Student: The target is a polymerase beta nucleotidyltransferase domain-containing protein from Lactobacillaceae.

Target sequence: MIYSIEEISRRIKPIAKKYQISAMYLYGSYARGDATEHSDIDLAYKREGSLVRGLLKMSSLKMDLEQVLEKDVDIVPLESFEEPIIQQRHPRYIKNVKVSEVPIYVA

Starting minibinder: NEELERLKVILMAAYPEYPYEVSEMAKEEPLSEESKAFNKRIEAMVNEALAETSVKTFKIKSDKIMSLMLAHLQQ

Backbone model:
Amino acid sequence: MIYSIEEISRRIKPIAKKYQISAMYLYGSYARGDATEHSDIDLAYKREGSLVRGLLKMSSLKMDLEQVLEKDVDIVPLESFEEPIIQQRHPRYIKNVKVSEVPIYVA
Amino acid sequence: NEELERLKVILMAAYPEYPYEVSEMAKEEPLSEESKAFNKRIEAMVNEALAETSVKTFKIKSDKIMSLMLAHLQQ
Repeated sequence: MIYSIEEISRRIKPIAKKYQISAMYLYGSYARGDATEHSDIDLAYKREGSLVRGLLKMSSLKMDLEQVLEKDVDIVPLESFEEPIIQQRHPRYIKNVKVSEVPIYVA
Repeated sequence: NEELERLKVILMAAYPEYPYEVSEMAKEEPLSEESKAFNKRIEAMVNEALAETSVKTFKIKSDKIMSLMLAHLQQ
């Protein structure tokens, strides 16, 4: 099953509200349009202002998203794409993510 | 290898949340020697994983790191 962006957005909406996340973005293969049935769904969430702080809350968010999407999900704080160490180590990758990312939830 | 870079970014974003969570639980108390040793072990494991050039080997190391951190929080 390869979800449309619209279906992903619909399914994650209750989860984003539960964690008081103000914005979520799709990136990776789903955002580029080259996902397969075996592709993970790559999501970035705006951490600032949300309930998602600390490793336990991140794990809980991931599990809830995997449940409603019925697929493996990888999550990352949106703010991580601005972290100097991450940009320094992976500058071309981060640039490509920013160019291709798609908003799927805005509060 | 874009897949490897993606996985490394995920790990680099996640592992700092463990020391933050332990610090929040401790609140203005010095970390125990056990906690300091664990944090140093995790940092060393992360640095080792980030040097990997294989997606398969990276995933194994990353999963072990995440499992160790989560198990330690749930004690």

Tutor: Every structure and outcome here is a computed prediction, with no assay behind it.

Student: I'm deciding whether to order the binder's E21→D mutant. How does it compare with the starting design?

Tutor: Its predicted binding is about the same. On the binder's first helix, either acid hydrogen-bonds to the backbone of target L55 and L56, so the shorter side chain seems to do the same job. We keep E21.

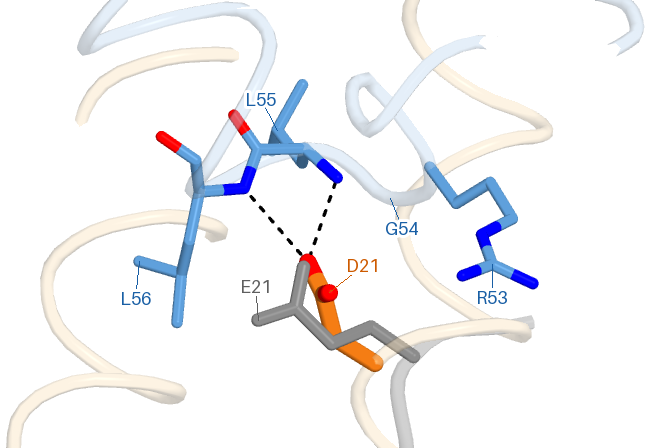
E21→D near target G54, L55 and L56, with the old side chain gray, the new one orange and target residues blue. Here and below, any dashes link polar atoms that lie close in one sampled model; only those that persist from model to model count as bonds in the text.

Student: Is E2→Y an improvement or a regression?

Tutor: A predicted improvement. At the start of helix 1, E2 forms a salt bridge with target R32 and touches Y93. The tyrosine gives up that bridge but lies against both Y93 and N96, suggesting that an uncharged residue suits this spot. This mutant becomes the best design so far.

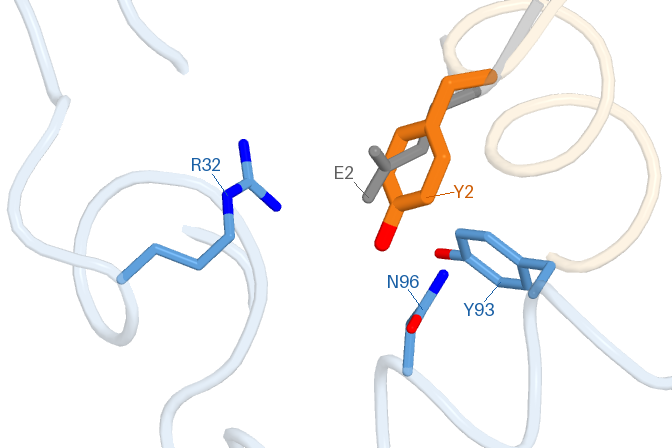
E2→Y with target R32, Y93 and N96.

Student: What would you anticipate from R6→F?

Tutor: A large decline in predicted binding. Binder R6 forms salt bridges with target D42 and D74. Phenylalanine keeps the contact with Y93 and rests against D42, but probably leaves those acids without a partner. R6 stays.

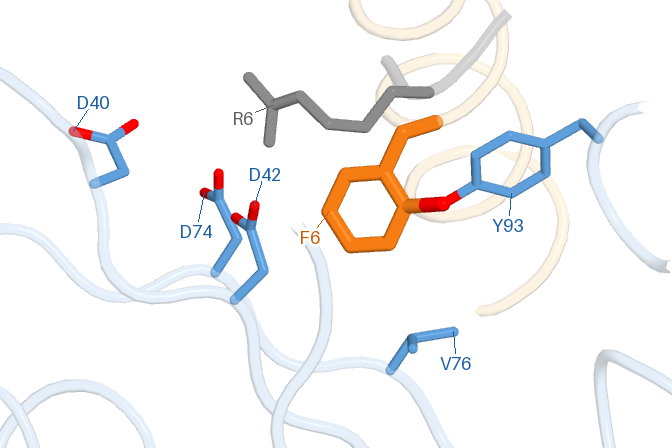
R6→F with target D40, D42, D74 and Y93.

Student: Does M12→V hold the target more firmly?

Tutor: No, far less firmly in the prediction. Binder M12 stretches across target I85, I86 and R89, while valine reaches only I86. The loss of reach may be the problem, and branched valine is also a poorer helix former. We drop it.

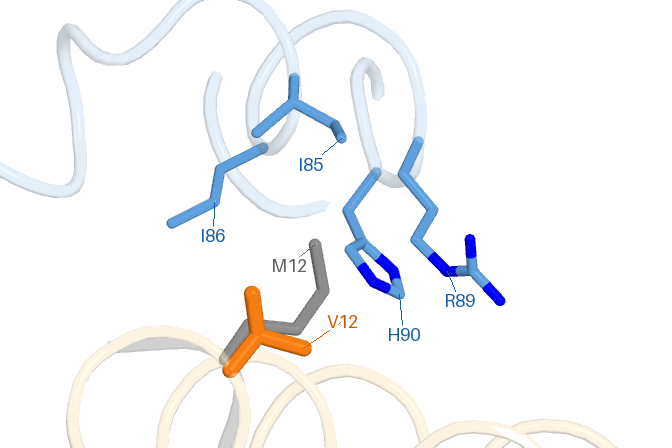
M12→V with target I85, I86, R89 and H90.

Student: If we make L70→Y and L73→Q, do we lose affinity?

Tutor: Yes, predicted affinity falls sharply. These leucines on binder helix 3 cover target L55 and L56. Tyrosine only grazes S59, glutamine only grazes L56, and binder E21 loses its hold on L56 too. The pair seems to break up a hydrophobic patch, so both leucines stay.

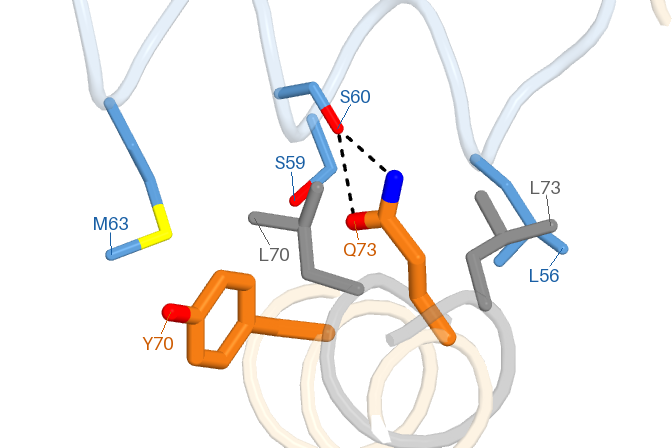
L70→Y and L73→Q near target L56 and S59, with the old binder laid onto the new pose.

Student: Is A14→Q with E21→V better or worse than the best design so far?

Tutor: Worse; predicted binding drops. Binder A14 hardly meets the target, whereas Q14 touches M58 and hydrogen-bonds to the I75 backbone. Valine, however, cannot make E21's hydrogen bonds and has no lasting contact. That loss may outweigh the gain, and neither mutation is kept.

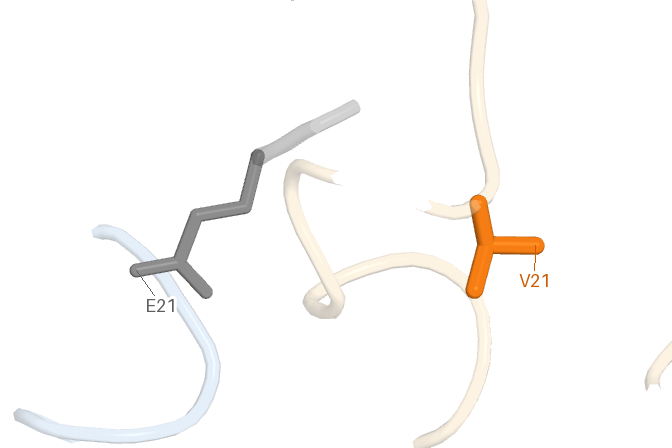
E21→V, with the old binder laid onto the new pose and no target residue close enough to draw.

Student: Are E5→D, Y18→L and E21→Y together an improvement or a regression?

Tutor: A large predicted regression. Binder D5 retains the hydrogen bond to target H90, while L18 loses a faint contact with L55. Y21 lies against target G54 and L56 without the backbone hydrogen bonds. I suspect position 21, though the three mutations can't be separated here. We discard this mutant.

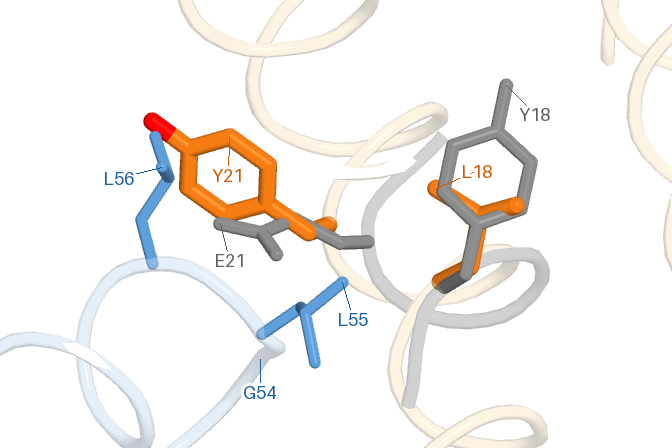
E21→Y and Y18→L near target G54, L55 and L56.

Student: What should I expect from E21→F with L50→E?

Tutor: A decline in modelled binding. On binder helix 2, position 50 trades a glancing contact with target R89 for a hydrogen bond to H90. F21 touches only G54, and once more the missing bonds to the target backbone are a plausible cost. Neither carries forward.

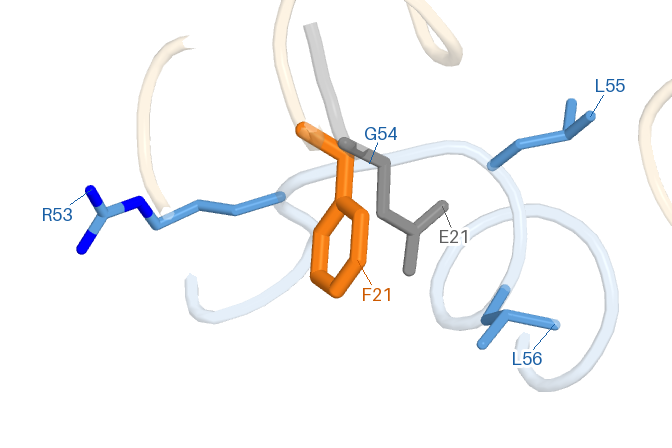
E21→F with target R53, G54, L55 and L56.

Student: Do M12→E and P16→R give a firmer grip?

Tutor: Yes, the predicted grip is firmer. Binder E12 still touches target I86, and adds a salt bridge to R89 and a hydrogen bond to H90. P16 has no stable contact, but R16 forms a salt bridge with target E83. Both match the local charge, and removing proline may steady the helix, so either could be responsible. This is now the best design so far.

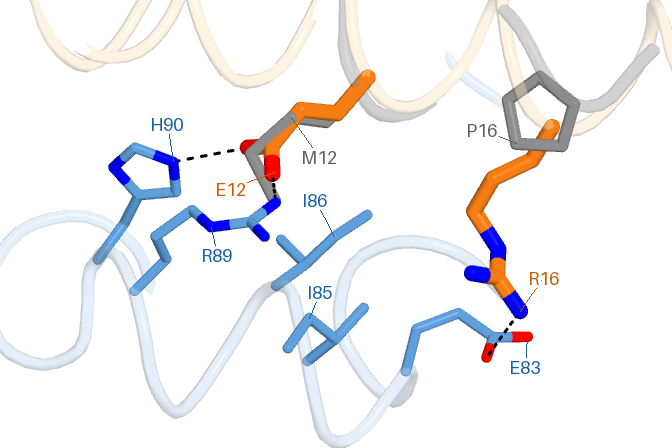
M12→E and P16→R with target E83, I86, R89 and H90.

Student: Do Y2→F, E5→H and A13→W cost us affinity?

Tutor: Yes, a great deal of predicted affinity. Binder F2 adds contacts with target R92 and N96, and H5 keeps the hydrogen bond to H90. A13 sits lightly by target V76, P77 and S80, while tryptophan spreads from R47 and M58 to S80. Binder Y20 loses target R53 and G54, and E17 loses L55, so the bulky ring may be wedging the helix away. We keep none of them.

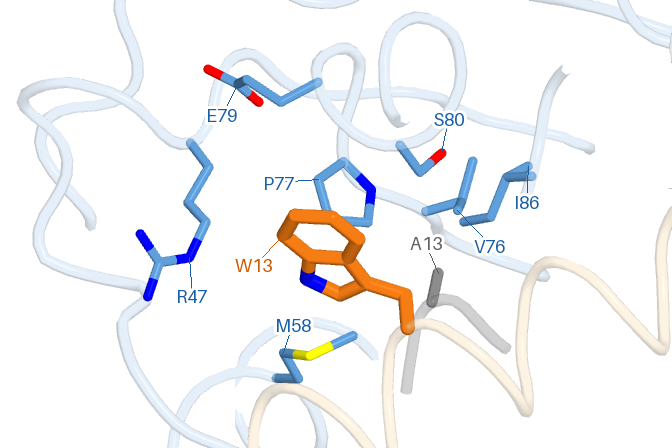
A13→W among target R47, M58, V76, P77, E79 and S80.

Student: Would E28→K with Q74→L bind better or worse?

Tutor: Better; predicted binding improves. Binder position 28 has no steady contact with either side chain. On helix 3, both Q74 and L74 meet target L56, and leucine is the more natural hydrophobic partner. That may explain the gain, though the charge reversal could contribute. Both join the best design so far.

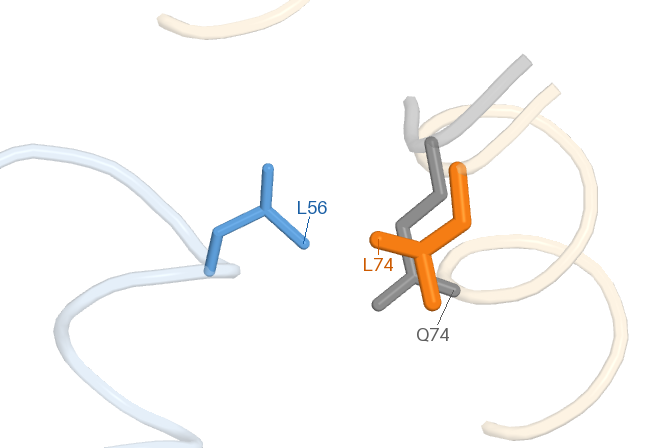
Q74→L beside target L56.

Student: Is R6→I with E17→K a step forward or back?

Tutor: A long step back in the prediction, with no reliable placement of the binder. Isoleucine cannot replace R6's salt bridges to target D40, D42 and D74. Binder E17 pairs with target R47, which would probably repel lysine. Either could be damaging, and both are dropped.

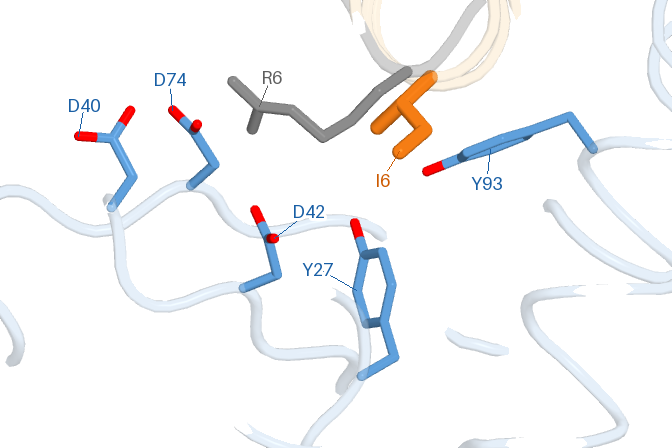
R6→I near target D40, D42 and D74, with the mutant laid onto the earlier design's pose.

Student: What outcome would you anticipate for A13→P?

Tutor: A predicted decline. Proline touches target P77 more fully than alanine does, but binder R16 loses some contact with target E83. Proline lacks the backbone NH that a helix needs, so it may distort this stretch. A13 stays.

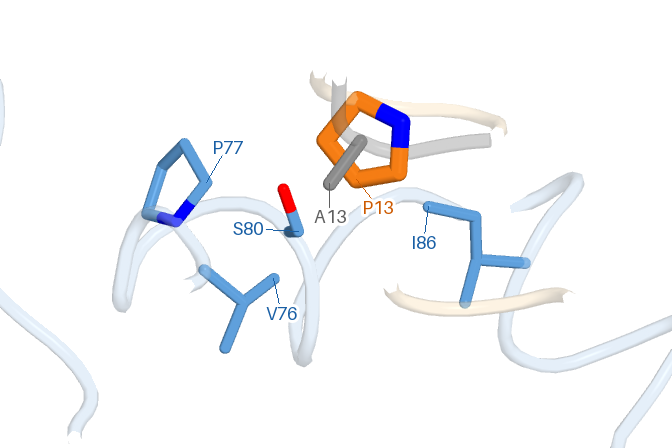
A13→P with target V76, P77, S80 and I86.

Student: With E5→D, P19→L and E21→Q, is the target held more firmly?

Tutor: Yes, more firmly, as modelled. Binder D5 preserves the contacts with target H90 and Y93, and Q21 preserves the hydrogen bonds to the L55 and L56 backbone. Position 19 stays clear of the target, but replacing proline may regularize the helix, and binder I10, E17 and Y18 gain contacts with target V76, M58 and L55, respectively. No single mutation can take the credit, and all three enter the best design so far.

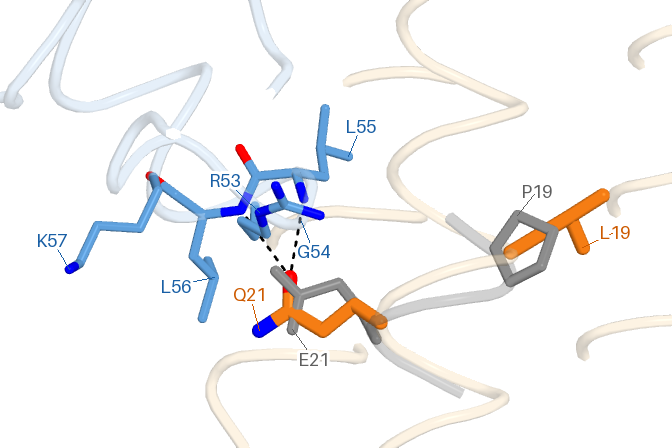
E21→Q and P19→L near target R53, G54, L55 and L56.

Student: Do we lose affinity with D5→N and E17→T?

Tutor: Yes, predicted affinity falls steeply, and the binder's position becomes uncertain. Binder E17 reaches both target R47 and the G54 backbone, and threonine is probably too short for that. Asparagine also removes the charge beside target H90, so the cause is ambiguous. Neither is kept.

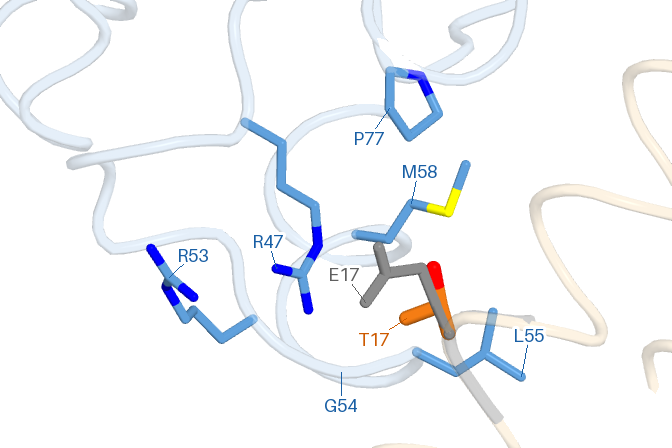
E17→T near target R47, G54, L55 and M58, with the mutant laid onto the earlier design's pose.

Student: And is E17→Q alone better or worse?

Tutor: Neither; it is predicted to bind about as well. Glutamine replaces the salt bridge to target R47 with a hydrogen bond, keeps the bond to the G54 backbone, and still touches L55 and M58. Length and hydrogen bonding seem to matter more than negative charge here. We stay with E17.

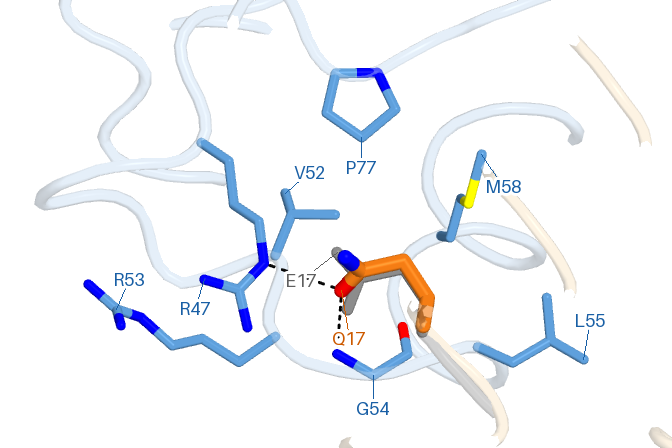
E17→Q with target R47, G54, L55 and M58.

Student: Is Y2→Q an improvement or a regression?

Tutor: Neither; the prediction puts it on par. Binder Y2 now hydrogen-bonds to target R32 and touches Y93 and N96, while glutamine keeps only Y93. The contacts don't explain the tie, but perhaps the earlier gain owed more to removing glutamate than to adding a ring. Y2 remains.

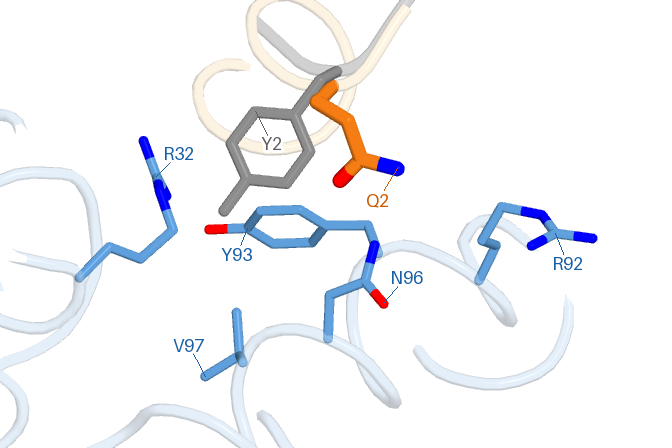
Y2→Q with target R32, Y93 and N96.

Student: What do you expect from R6→Y, Y20→H and L70→F?

Tutor: A decline in computed binding. Binder Y6 hydrogen-bonds to target D42 and D74 but cannot balance their charge. H20 keeps target R53 and loses G54, while F70 extends from L55 to L56 and S59. The lost salt bridges are my main suspect, given the R6→F result. We take none of these.

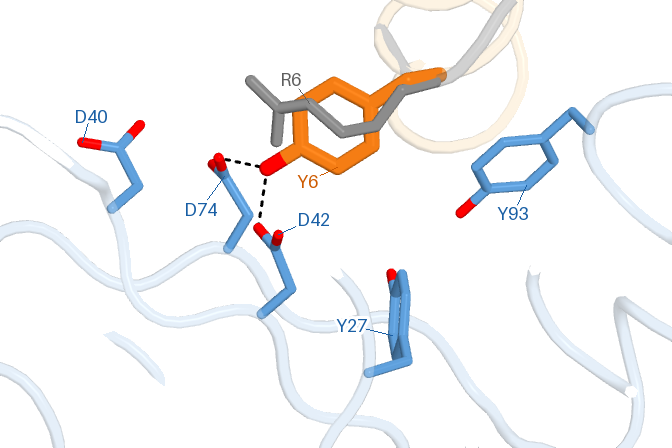
R6→Y with target D40, D42, D74 and Y93.

Student: Do A14→M and L73→Y tighten the hold?

Tutor: No, the predicted hold is much weaker. Binder M14 gains a fuller contact with target L55, but Y73 loses L55 and keeps only L56. Binder E17 also loses contact with L55 and gains a salt bridge to R53. The larger side chains may crowd this patch, so both are dropped.

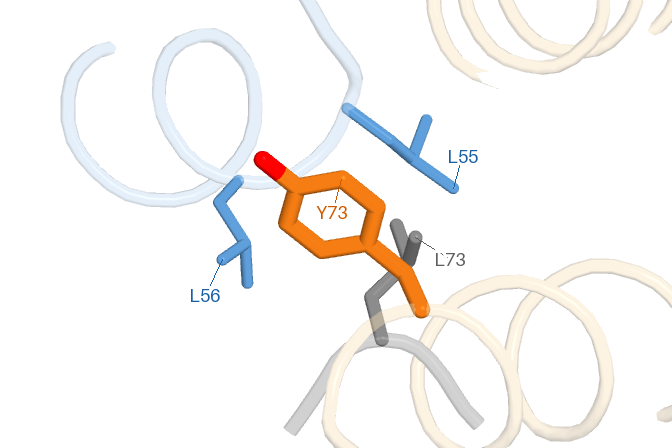
L73→Y with target L55 and L56.

Student: Which design is best overall?

Tutor: The one carrying E2→Y, E5→D, M12→E, P16→R, P19→L, E21→Q, E28→K and Q74→L. It is predicted to bind far better than the start, with a confidently modelled interface.

Final sequence: NYELDRLKVILEAAYREYLYQVSEMAKKEPLSEESKAFNKRIEAMVNEALAETSVKTFKIKSDKIMSLMLAHLLQ

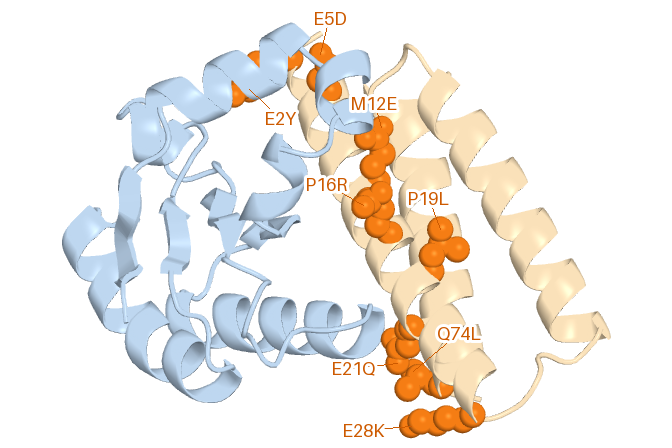
The final complex, with the target pale blue, the binder pale orange and side chains that differ from the start as orange spheres.

Student: So what does this target want from a binder?

Tutor: The predictions favor a long helix that matches the target's charges. That means binder R6 against target D42 and D74 and, as a pair, E12 against R89 and R16 against E83. Binder position 17 suits glutamate or glutamine, reaching target R47 and the G54 backbone. Position 21 suits glutamate, aspartate or glutamine, hydrogen-bonding to the target's L55 and L56 backbone. An acid at binder position 5 meets target H90, and position 2 accepts tyrosine or glutamine beside Y93.

Hydrophobic contacts complete the interface: binder V9 against target I86 and Y93, I10 and a small A13 against V76, and leucines at 70, 73 and 74 over L55 and L56.

The predictions argue against replacing R6, valine at 12 and proline at 13. With less certainty, because the mutations come in groups, they also disfavor bulk at 13 or 14, lysine or threonine at 17, valine or aromatics at 21, and replacing L70 or L73.